# Designing a nanobody against a VRR-NUC domain-containing protein

Target, a VRR-NUC domain-containing protein: MLENKFKTGLVRELKERFPGCMVVHLDPNEIQGIPDLLVLYGTTWGALEGKKSATASHRPNQNYYVQQMDEMSFAAFIYPENKEEVLNELARSFEAHGETCPPRSK

Starting nanobody (numbered sequentially along the chain): QVQLQESGGGLVQPGGSLRLSCAASGFRFRISEMSWVRQAPGEGREWVSDISHNGEITFYADSVKGRFTIARDNVKNTLYLLMDSLKSDDTAVYYCARAFGLSRTADESQYSHWGQGTQVTVSS

Here is the predicted structure of the unmutated complex.
Amino acid sequence: MLENKFKTGLVRELKERFPGCMVVHLDPNEIQGIPDLLVLYGTTWGALEGKKSATASHRPNQNYYVQQMDEMSFAAFIYPENKEEVLNELARSFEAHGETCPPRSK
Amino acid sequence: QVQLQESGGGLVQPGGSLRLSCAASGFRFRISEMSWVRQAPGEGREWVSDISHNGEITFYADSVKGRFTIARDNVKNTLYLLMDSLKSDDTAVYYCARAFGLSRTADESQYSHWGQGTQVTVSS
């Protein structure tokens, strides 16, 4: 699966799963290695770095920022193989911060 | 406070079997790729095996393929390495590691956290 096609589908799924969320594309020229997507939901957020697969390469600065942002709130690498579990964990993180997430349809 | 604690190492005869365990806490284990990496005395680290977050994808180094099995229990937050048909060349400290992905490498930049290691010694 092409990484860009995965990311486009992911943004659509995020908006369906978390109604009213804002999905922001972060600028890698501002901070090299920052996760590509920031999901704002109510009073909290999660950051996601899309990869085309579980075996895709990881740049050291991407690893650094995913770790740092996960300590602040939620951040993860996300790819087709782990997408469903990552989105479930993101929802749990949102709910731990007082937000309500609709049950997953289908 | 991420913790990875290996256990189950020991002394075993060639042809013998061991099961290594790695108890994990302090991170989201069920979305994490995990690996075993080993280091023989005086040697660099050698990647042994990778497992995907749900256990459906596994990779093995050629030197252990067919003899070792990686497994995980996402209810108990535990990673396993089942070692059969052990050889003297398998003597090493075995490390449990949280991986950023299924990298098939011992490159330290591909791992966020490491355990303390457990010694496996295969001698006749």

Every structure and outcome here is a computed prediction, and none rests on a binding measurement.

## 1. H53K + L102W

With H53K + L102W, predicted affinity falls sharply. In the starting nanobody, His53 in CDR2 rests against target Asn82 and Glu85. Leu102 in CDR3 lies against target Ala54 and Thr55, with a hydrogen bond between its backbone and that of Ala54. The new design cannot be placed reliably on the target, so the loss cannot be assigned to either the added charge or the added bulk. The starting sequence remains the incumbent.

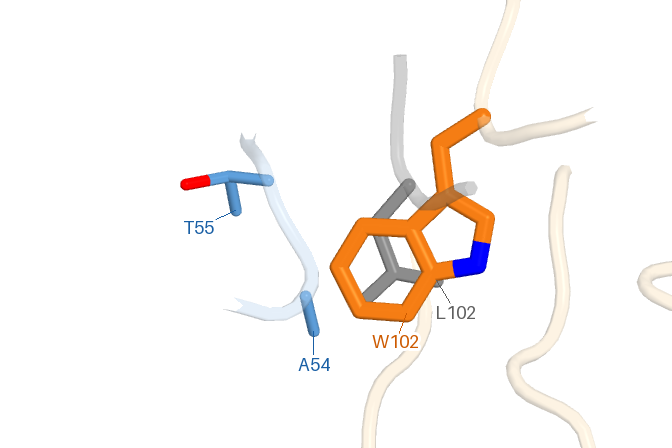
L102W beside target Ala54 and Thr55, with the old side chain in gray, the new one in orange and target residues in blue. In every panel, a dashed line is a polar contact in that particular model; the text counts only contacts that most of the models share.

## 2. I57L + F100R

The I57L + F100R design underperforms in silico and is dropped. Binder Ile57 only grazes target Glu81, whereas Phe100 in CDR3 nestles among target His58, Asn63, Gln67 and Phe77 and hydrogen bonds to His58 through its backbone. A charged arginine may suit these largely neutral surroundings poorly, but there is no dependable model of the complex to confirm it.

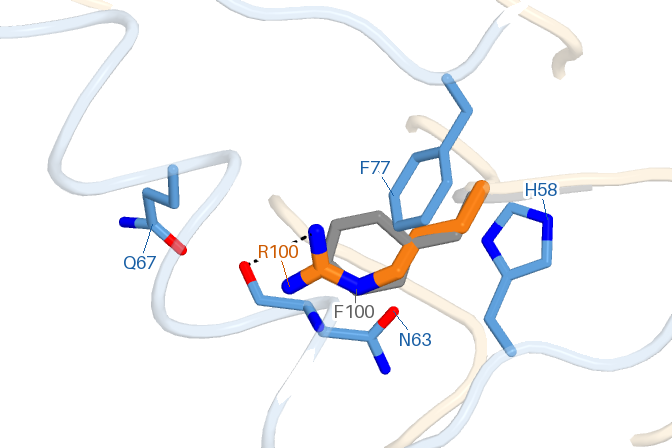
F100R with target His58, Asn63, Gln67 and Phe77.

## 3. F100D + L102N

The nanobody carrying F100D + L102N is predicted to bind far more weakly. Two hydrophobic CDR3 side chains become small and polar at once, and no binding orientation emerges clearly. Lost packing and the cost of burying a carboxylate are plausible causes, though the two replacements cannot be separated. Neither is kept.

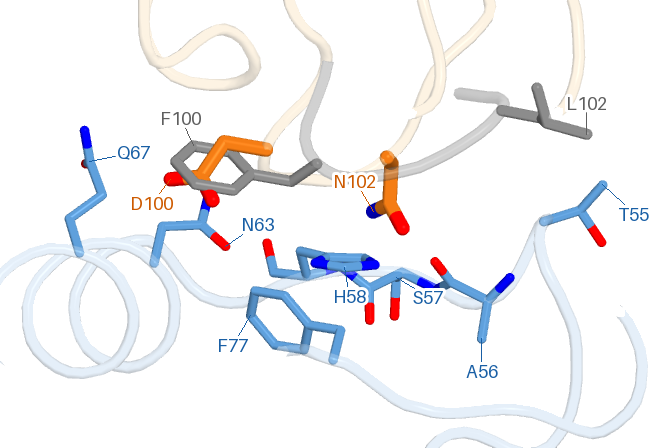
F100D + L102N laid onto the incumbent's pose, with target residues including Thr55, His58, Asn63, Gln67 and Phe77.

## 4. R30K + I31V

Predicted affinity decreases with R30K + I31V, and the incumbent stays. Both CDR1 residues face a target helix: Arg30 forms salt bridges with its Glu85 and Glu89, close to its like-charged Arg92, while Ile31 leans on its Glu85, Val86 and Glu89. Lysine keeps the charge and valine stays hydrophobic, yet the design's placement becomes uncertain. Shorter reach at either position could contribute.

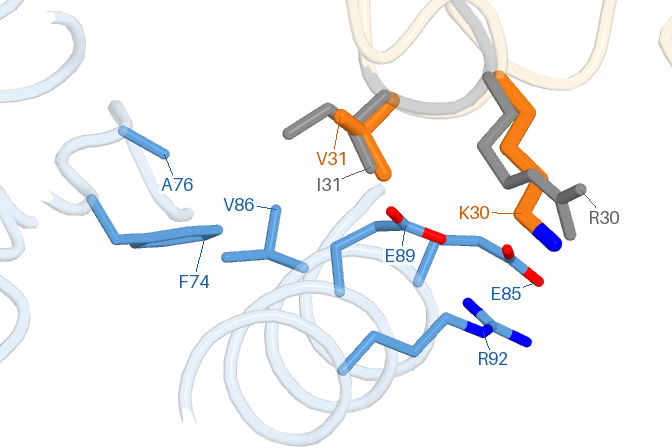
R30K + I31V with target Phe74, Ala76, Glu85, Val86, Glu89 and Arg92.

## 5. S109G

S109G leaves predicted affinity about the same and is not adopted. Glycine gives up the serine's contact with target Pro60 but keeps the hydrogen bond to target Asn63, which uses the CDR3 backbone. Elsewhere, binder Gln110 loses its hydrogen bond to the backbone of target His58, and binder His53 gains one to that of target Glu81. These shifts may offset each other.

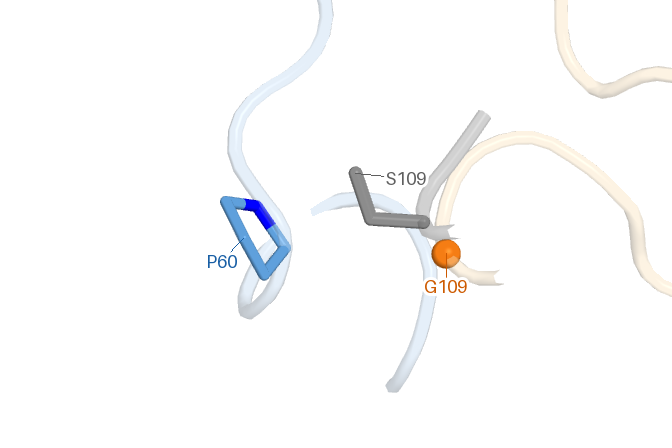
S109G next to target Pro60.

## 6. G101V + L102F

The modelled interface deteriorates with G101V + L102F, so both are discarded. In the incumbent, Gly101 skims target Ala54 and His58, just beside the backbone hydrogen bond made by binder Leu102. Valine restricts the backbone and both replacements add bulk, which may keep the loop from lying close. This remains a guess, since the new complex is not modelled with confidence.

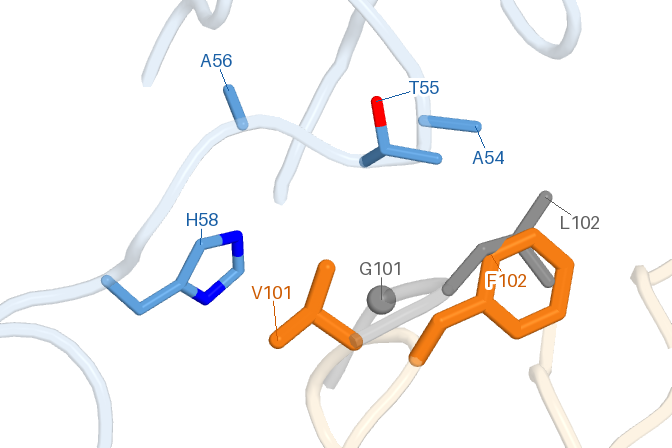
G101V + L102F with target Ala54, Thr55, Ala56 and His58.

## 7. F59A

F59A performs on a par with the incumbent in silico. Removing this CDR2 ring removes its packing against target Thr55, and alanine finds no lasting contact in its place. That packing therefore seems to contribute little. Phe59 is retained.

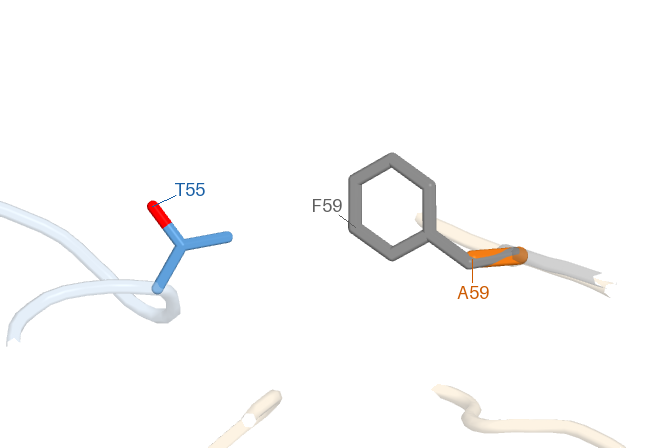
F59A beside target Thr55.

## 8. F100Y + S109D

Predicted affinity holds steady with F100Y + S109D. Binder Tyr100 keeps the backbone hydrogen bond and the packing against target His58, Asn63 and Phe77, while the contact with target Gln67 becomes a hydrogen bond. Binder Asp109 meets target Pro60 and Asn63 as serine does. A new hydrogen bond often only repays the cost of taking a polar group out of water, which may be the case here. The incumbent is unchanged.

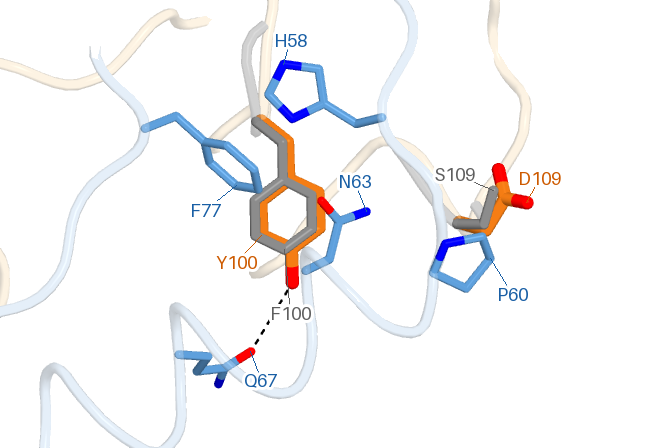
F100Y + S109D with target His58, Pro60, Asn63, Gln67 and Phe77.

## 9. F100N

The F100N design is predicted to bind about as tightly as the incumbent. Asparagine no longer packs against target Gln67 and Phe77, but it still lies against His58 and Asn63 and preserves the backbone hydrogen bond. Binder Arg28 gains a hydrogen bond to the backbone of target Ser73, and binder Glu33 settles against target Tyr79, perhaps in compensation. A ring appears dispensable here, though Phe100 stays.

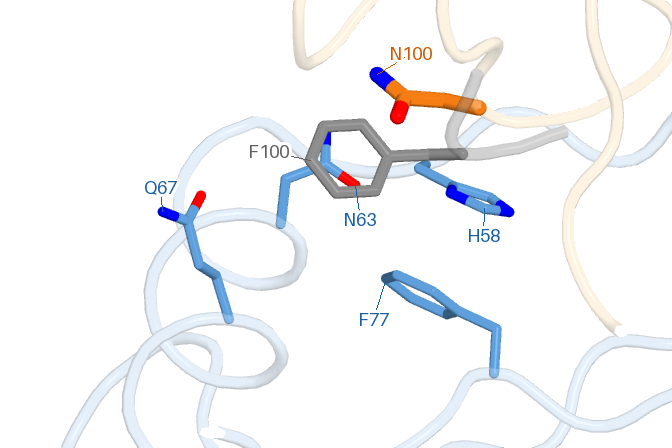
F100N among target His58, Asn63, Gln67 and Phe77.

## 10. I57L + S109D

With I57L + S109D, predicted affinity rises, and this design becomes the incumbent. The light contact at binder position 57 moves from target Glu81 to Ala54 and Thr55, while binder Asp109 keeps the serine's contacts with target Pro60 and Asn63. Such small changes do not explain the gain. Each replacement has appeared before with a different partner, but never alone, so the credit belongs to the pair.

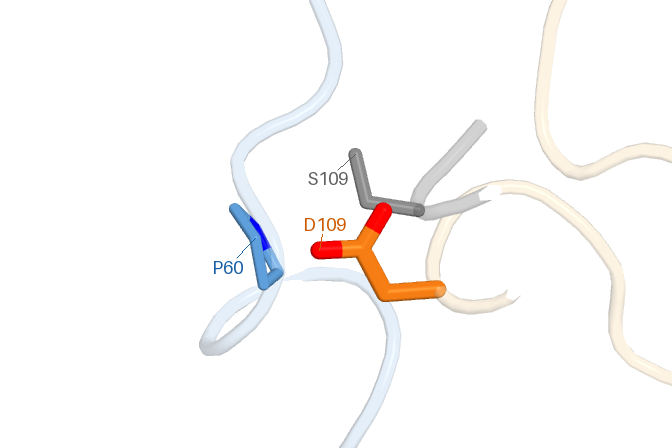
S109D beside target Pro60.

## 11. F59H

F59H underperforms the new incumbent in silico and is rejected. Histidine only brushes target Thr55, where phenylalanine packs against it. Since alanine is tolerated in design 7, lost packing alone is an unlikely cause. The polar ring, or its setting near the binder's new Leu57, may matter more. An added contact between binder His53 and target Glu81 does not make up the difference.

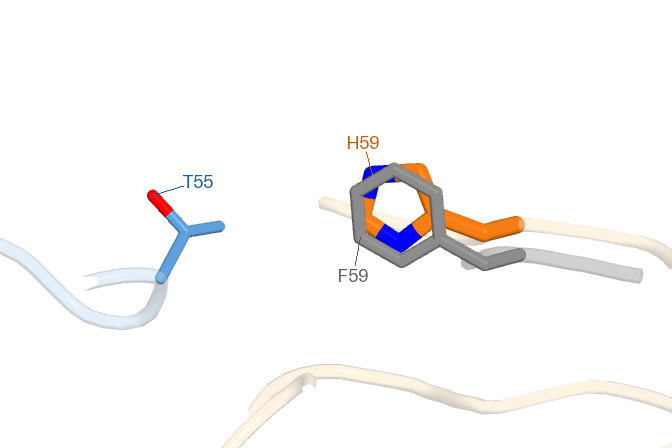
F59H beside target Thr55.

## 12. R98L

Predicted affinity falls with R98L. Binder Arg98, at the base of CDR3, makes only glancing contact with target Asp70, and leucine makes no persistent contact at all. So slight a change does not account for the result, and leucine may instead disturb the loop's footing. Arg98 stays.

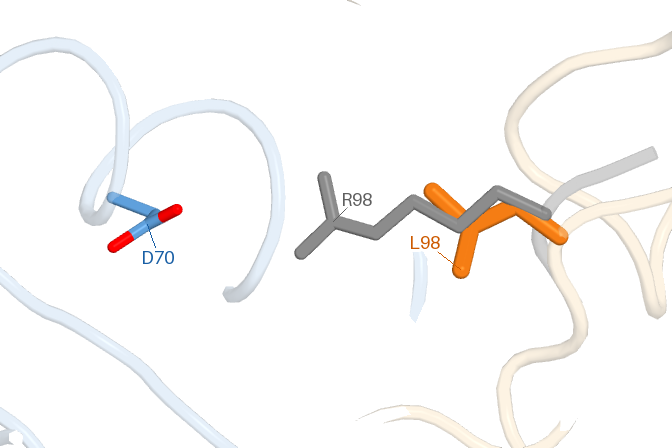
R98L near target Asp70.

## 13. R30I + E56D

The modelled interface improves with R30I + E56D, and both are carried forward. In the incumbent, Arg30 has already lost its original salt bridges and merely grazes target Glu85 and Glu89. Isoleucine packs against Glu89, probably along the nonpolar part of that side chain. Binder position 56 has no stable target contact with either acid. The contacts point toward Ile30, but no design tests it alone.

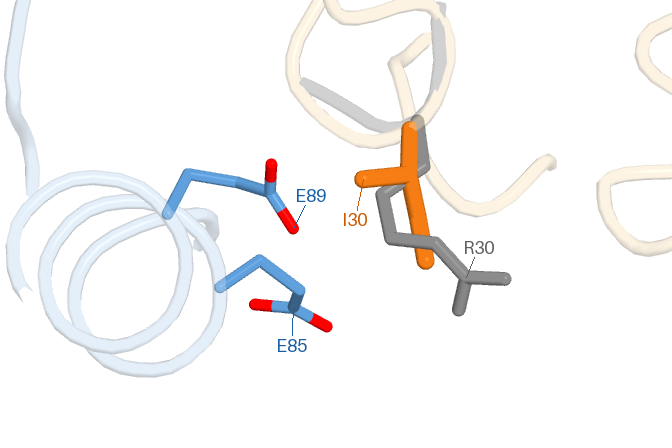
R30I with target Glu85 and Glu89.

## 14. E33P

The E33P design is predicted to bind more tightly and takes over as incumbent. Binder Glu33 hydrogen bonds to target Tyr79, which proline hardly reaches, so the contacts offer no explanation. Proline may stiffen the end of CDR1 in a useful shape, or removing a negative charge may help near the target's acidic Glu81 and Glu85.

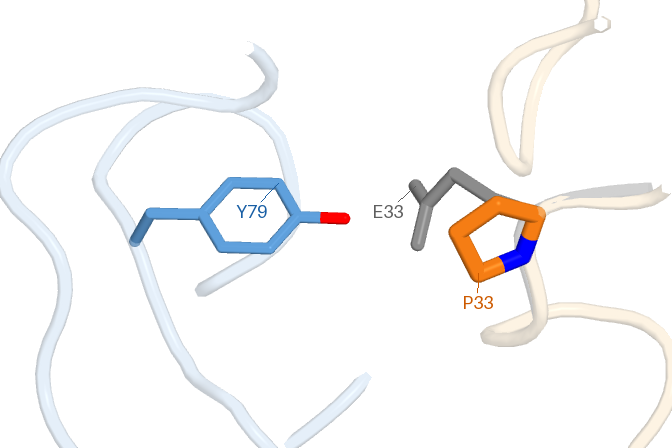
E33P beside target Tyr79.

## 15. R98A

R98A makes little difference to predicted affinity and is not kept. In this incumbent, Arg98 forms a salt bridge with target Asp70, which alanine loses. Binder Arg28 also shifts, leaving target Glu89 and gaining a hydrogen bond to the backbone of target Ser73. The bridge appears expendable, suggesting that the loss in design 12 reflects leucine itself or that earlier background.

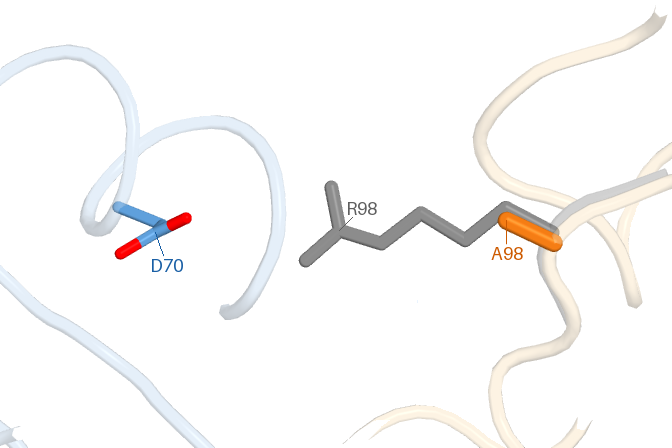
R98A near target Asp70.

## 16. S112T

With S112T, predicted affinity decreases. Binder Ser112 in CDR3 lightly touches target Gln67, and threonine packs against it more fully. The added contact does not explain the loss, although a branched side chain might strain the loop. Serine is retained.

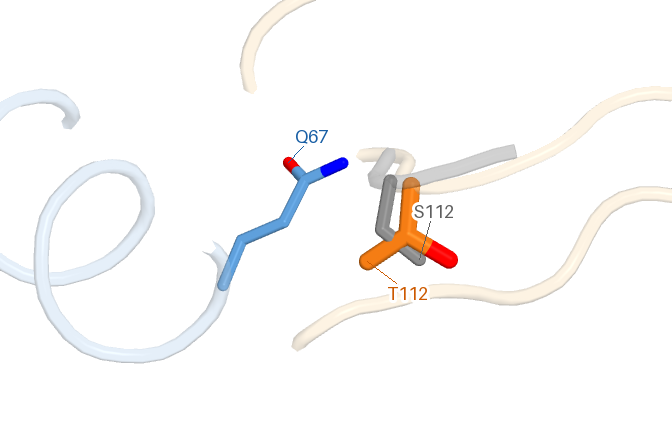
S112T next to target Gln67.

## 17. F100L

The F100L design is predicted to bind more weakly and is set aside. Leucine keeps the backbone hydrogen bond and the contacts with target Asn63 and Gln67, but stops packing against His58 and Phe77. Binder Ser112 meanwhile closes in on target Gln67. Asparagine also loses Phe77, without penalty in an earlier background, so packing against His58 may be what counts. A flat ring or amide seems to provide it better than branched leucine.

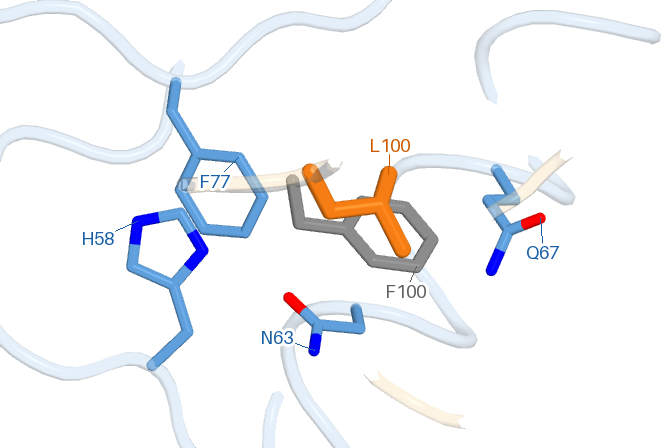
F100L among target His58, Asn63, Gln67 and Phe77.

## 18. H53W + Q110N

The modelled interface deteriorates with H53W + Q110N, and the incumbent stands. Binder His53 by now packs against target Glu81, Asn82 and Glu85, hydrogen bonding to Glu85 and the Glu81 backbone. Tryptophan extends the packing to target Tyr79 but makes neither bond. The shorter binder Asn110 loses the bond to the backbone of target His58 and only skims Asn63.

Elsewhere, binder Phe100 stops packing against target His58, while binder Ile30 and Ser112 gain contacts with target Glu85 and Gln67, respectively. Extra packing apparently cannot repay these losses, though neither replacement can be blamed alone.

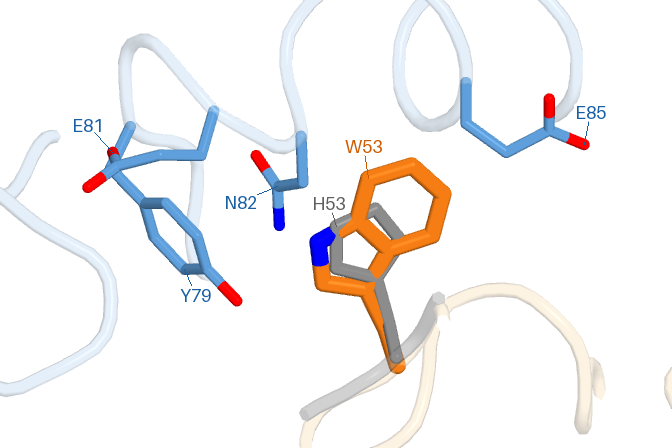
H53W with target Tyr79, Glu81, Asn82 and Glu85.

## The resulting nanobody

The best overall is design 14, which carries R30I + E33P + E56D + I57L + S109D. It far outperforms the starting nanobody in silico, and its interface is modelled with confidence.

Final sequence: QVQLQESGGGLVQPGGSLRLSCAASGFRFIISPMSWVRQAPGEGREWVSDISHNGDLTFYADSVKGRFTIARDNVKNTLYLLMDSLKSDDTAVYYCARAFGLSRTADEDQYSHWGQGTQVTVSS

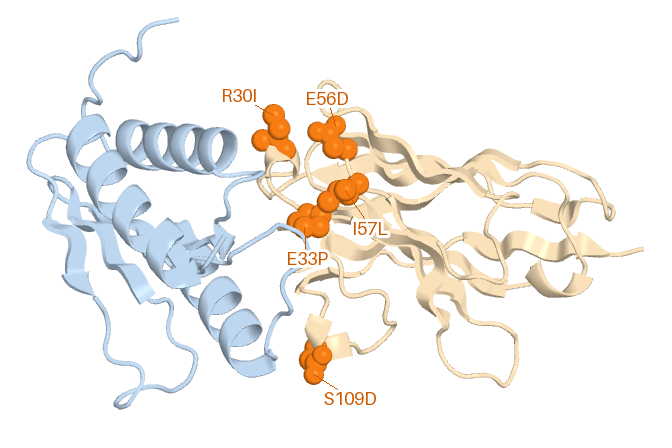
The whole final complex, with the target in pale blue, the binder in pale orange and side chains that differ from the start as orange spheres.

## What the predictions favor

In CDR1, the predictions favor hydrophobic Ile30 and Ile31 against the target helix bearing Glu85, Val86 and Glu89, even though that surface is acidic. Proline is preferred to glutamate at binder position 33. Binder Arg28, never varied, forms a salt bridge with target Asp70. In CDR2, His53 offers a compact ring that both packs and hydrogen bonds at target Glu81 and Glu85.

In CDR3, the models favor a flat, neutral side chain at position 100 against target His58, with phenylalanine, tyrosine and asparagine all appearing acceptable. Binder Leu102 covers target Ala54, and Gln110 is long enough to reach the backbone of target His58. Binder Leu57 and Asp109 are supported only as a pair, as are Ile30 and Asp56.

The single replacements to avoid are leucine at binder position 98 or 100, histidine at 59 and threonine at 112. Paired replacements argue, less directly, against charge at 100, extra bulk at 101 and 102, asparagine at 102, lysine or tryptophan at 53, and shorter side chains at 31 and 110.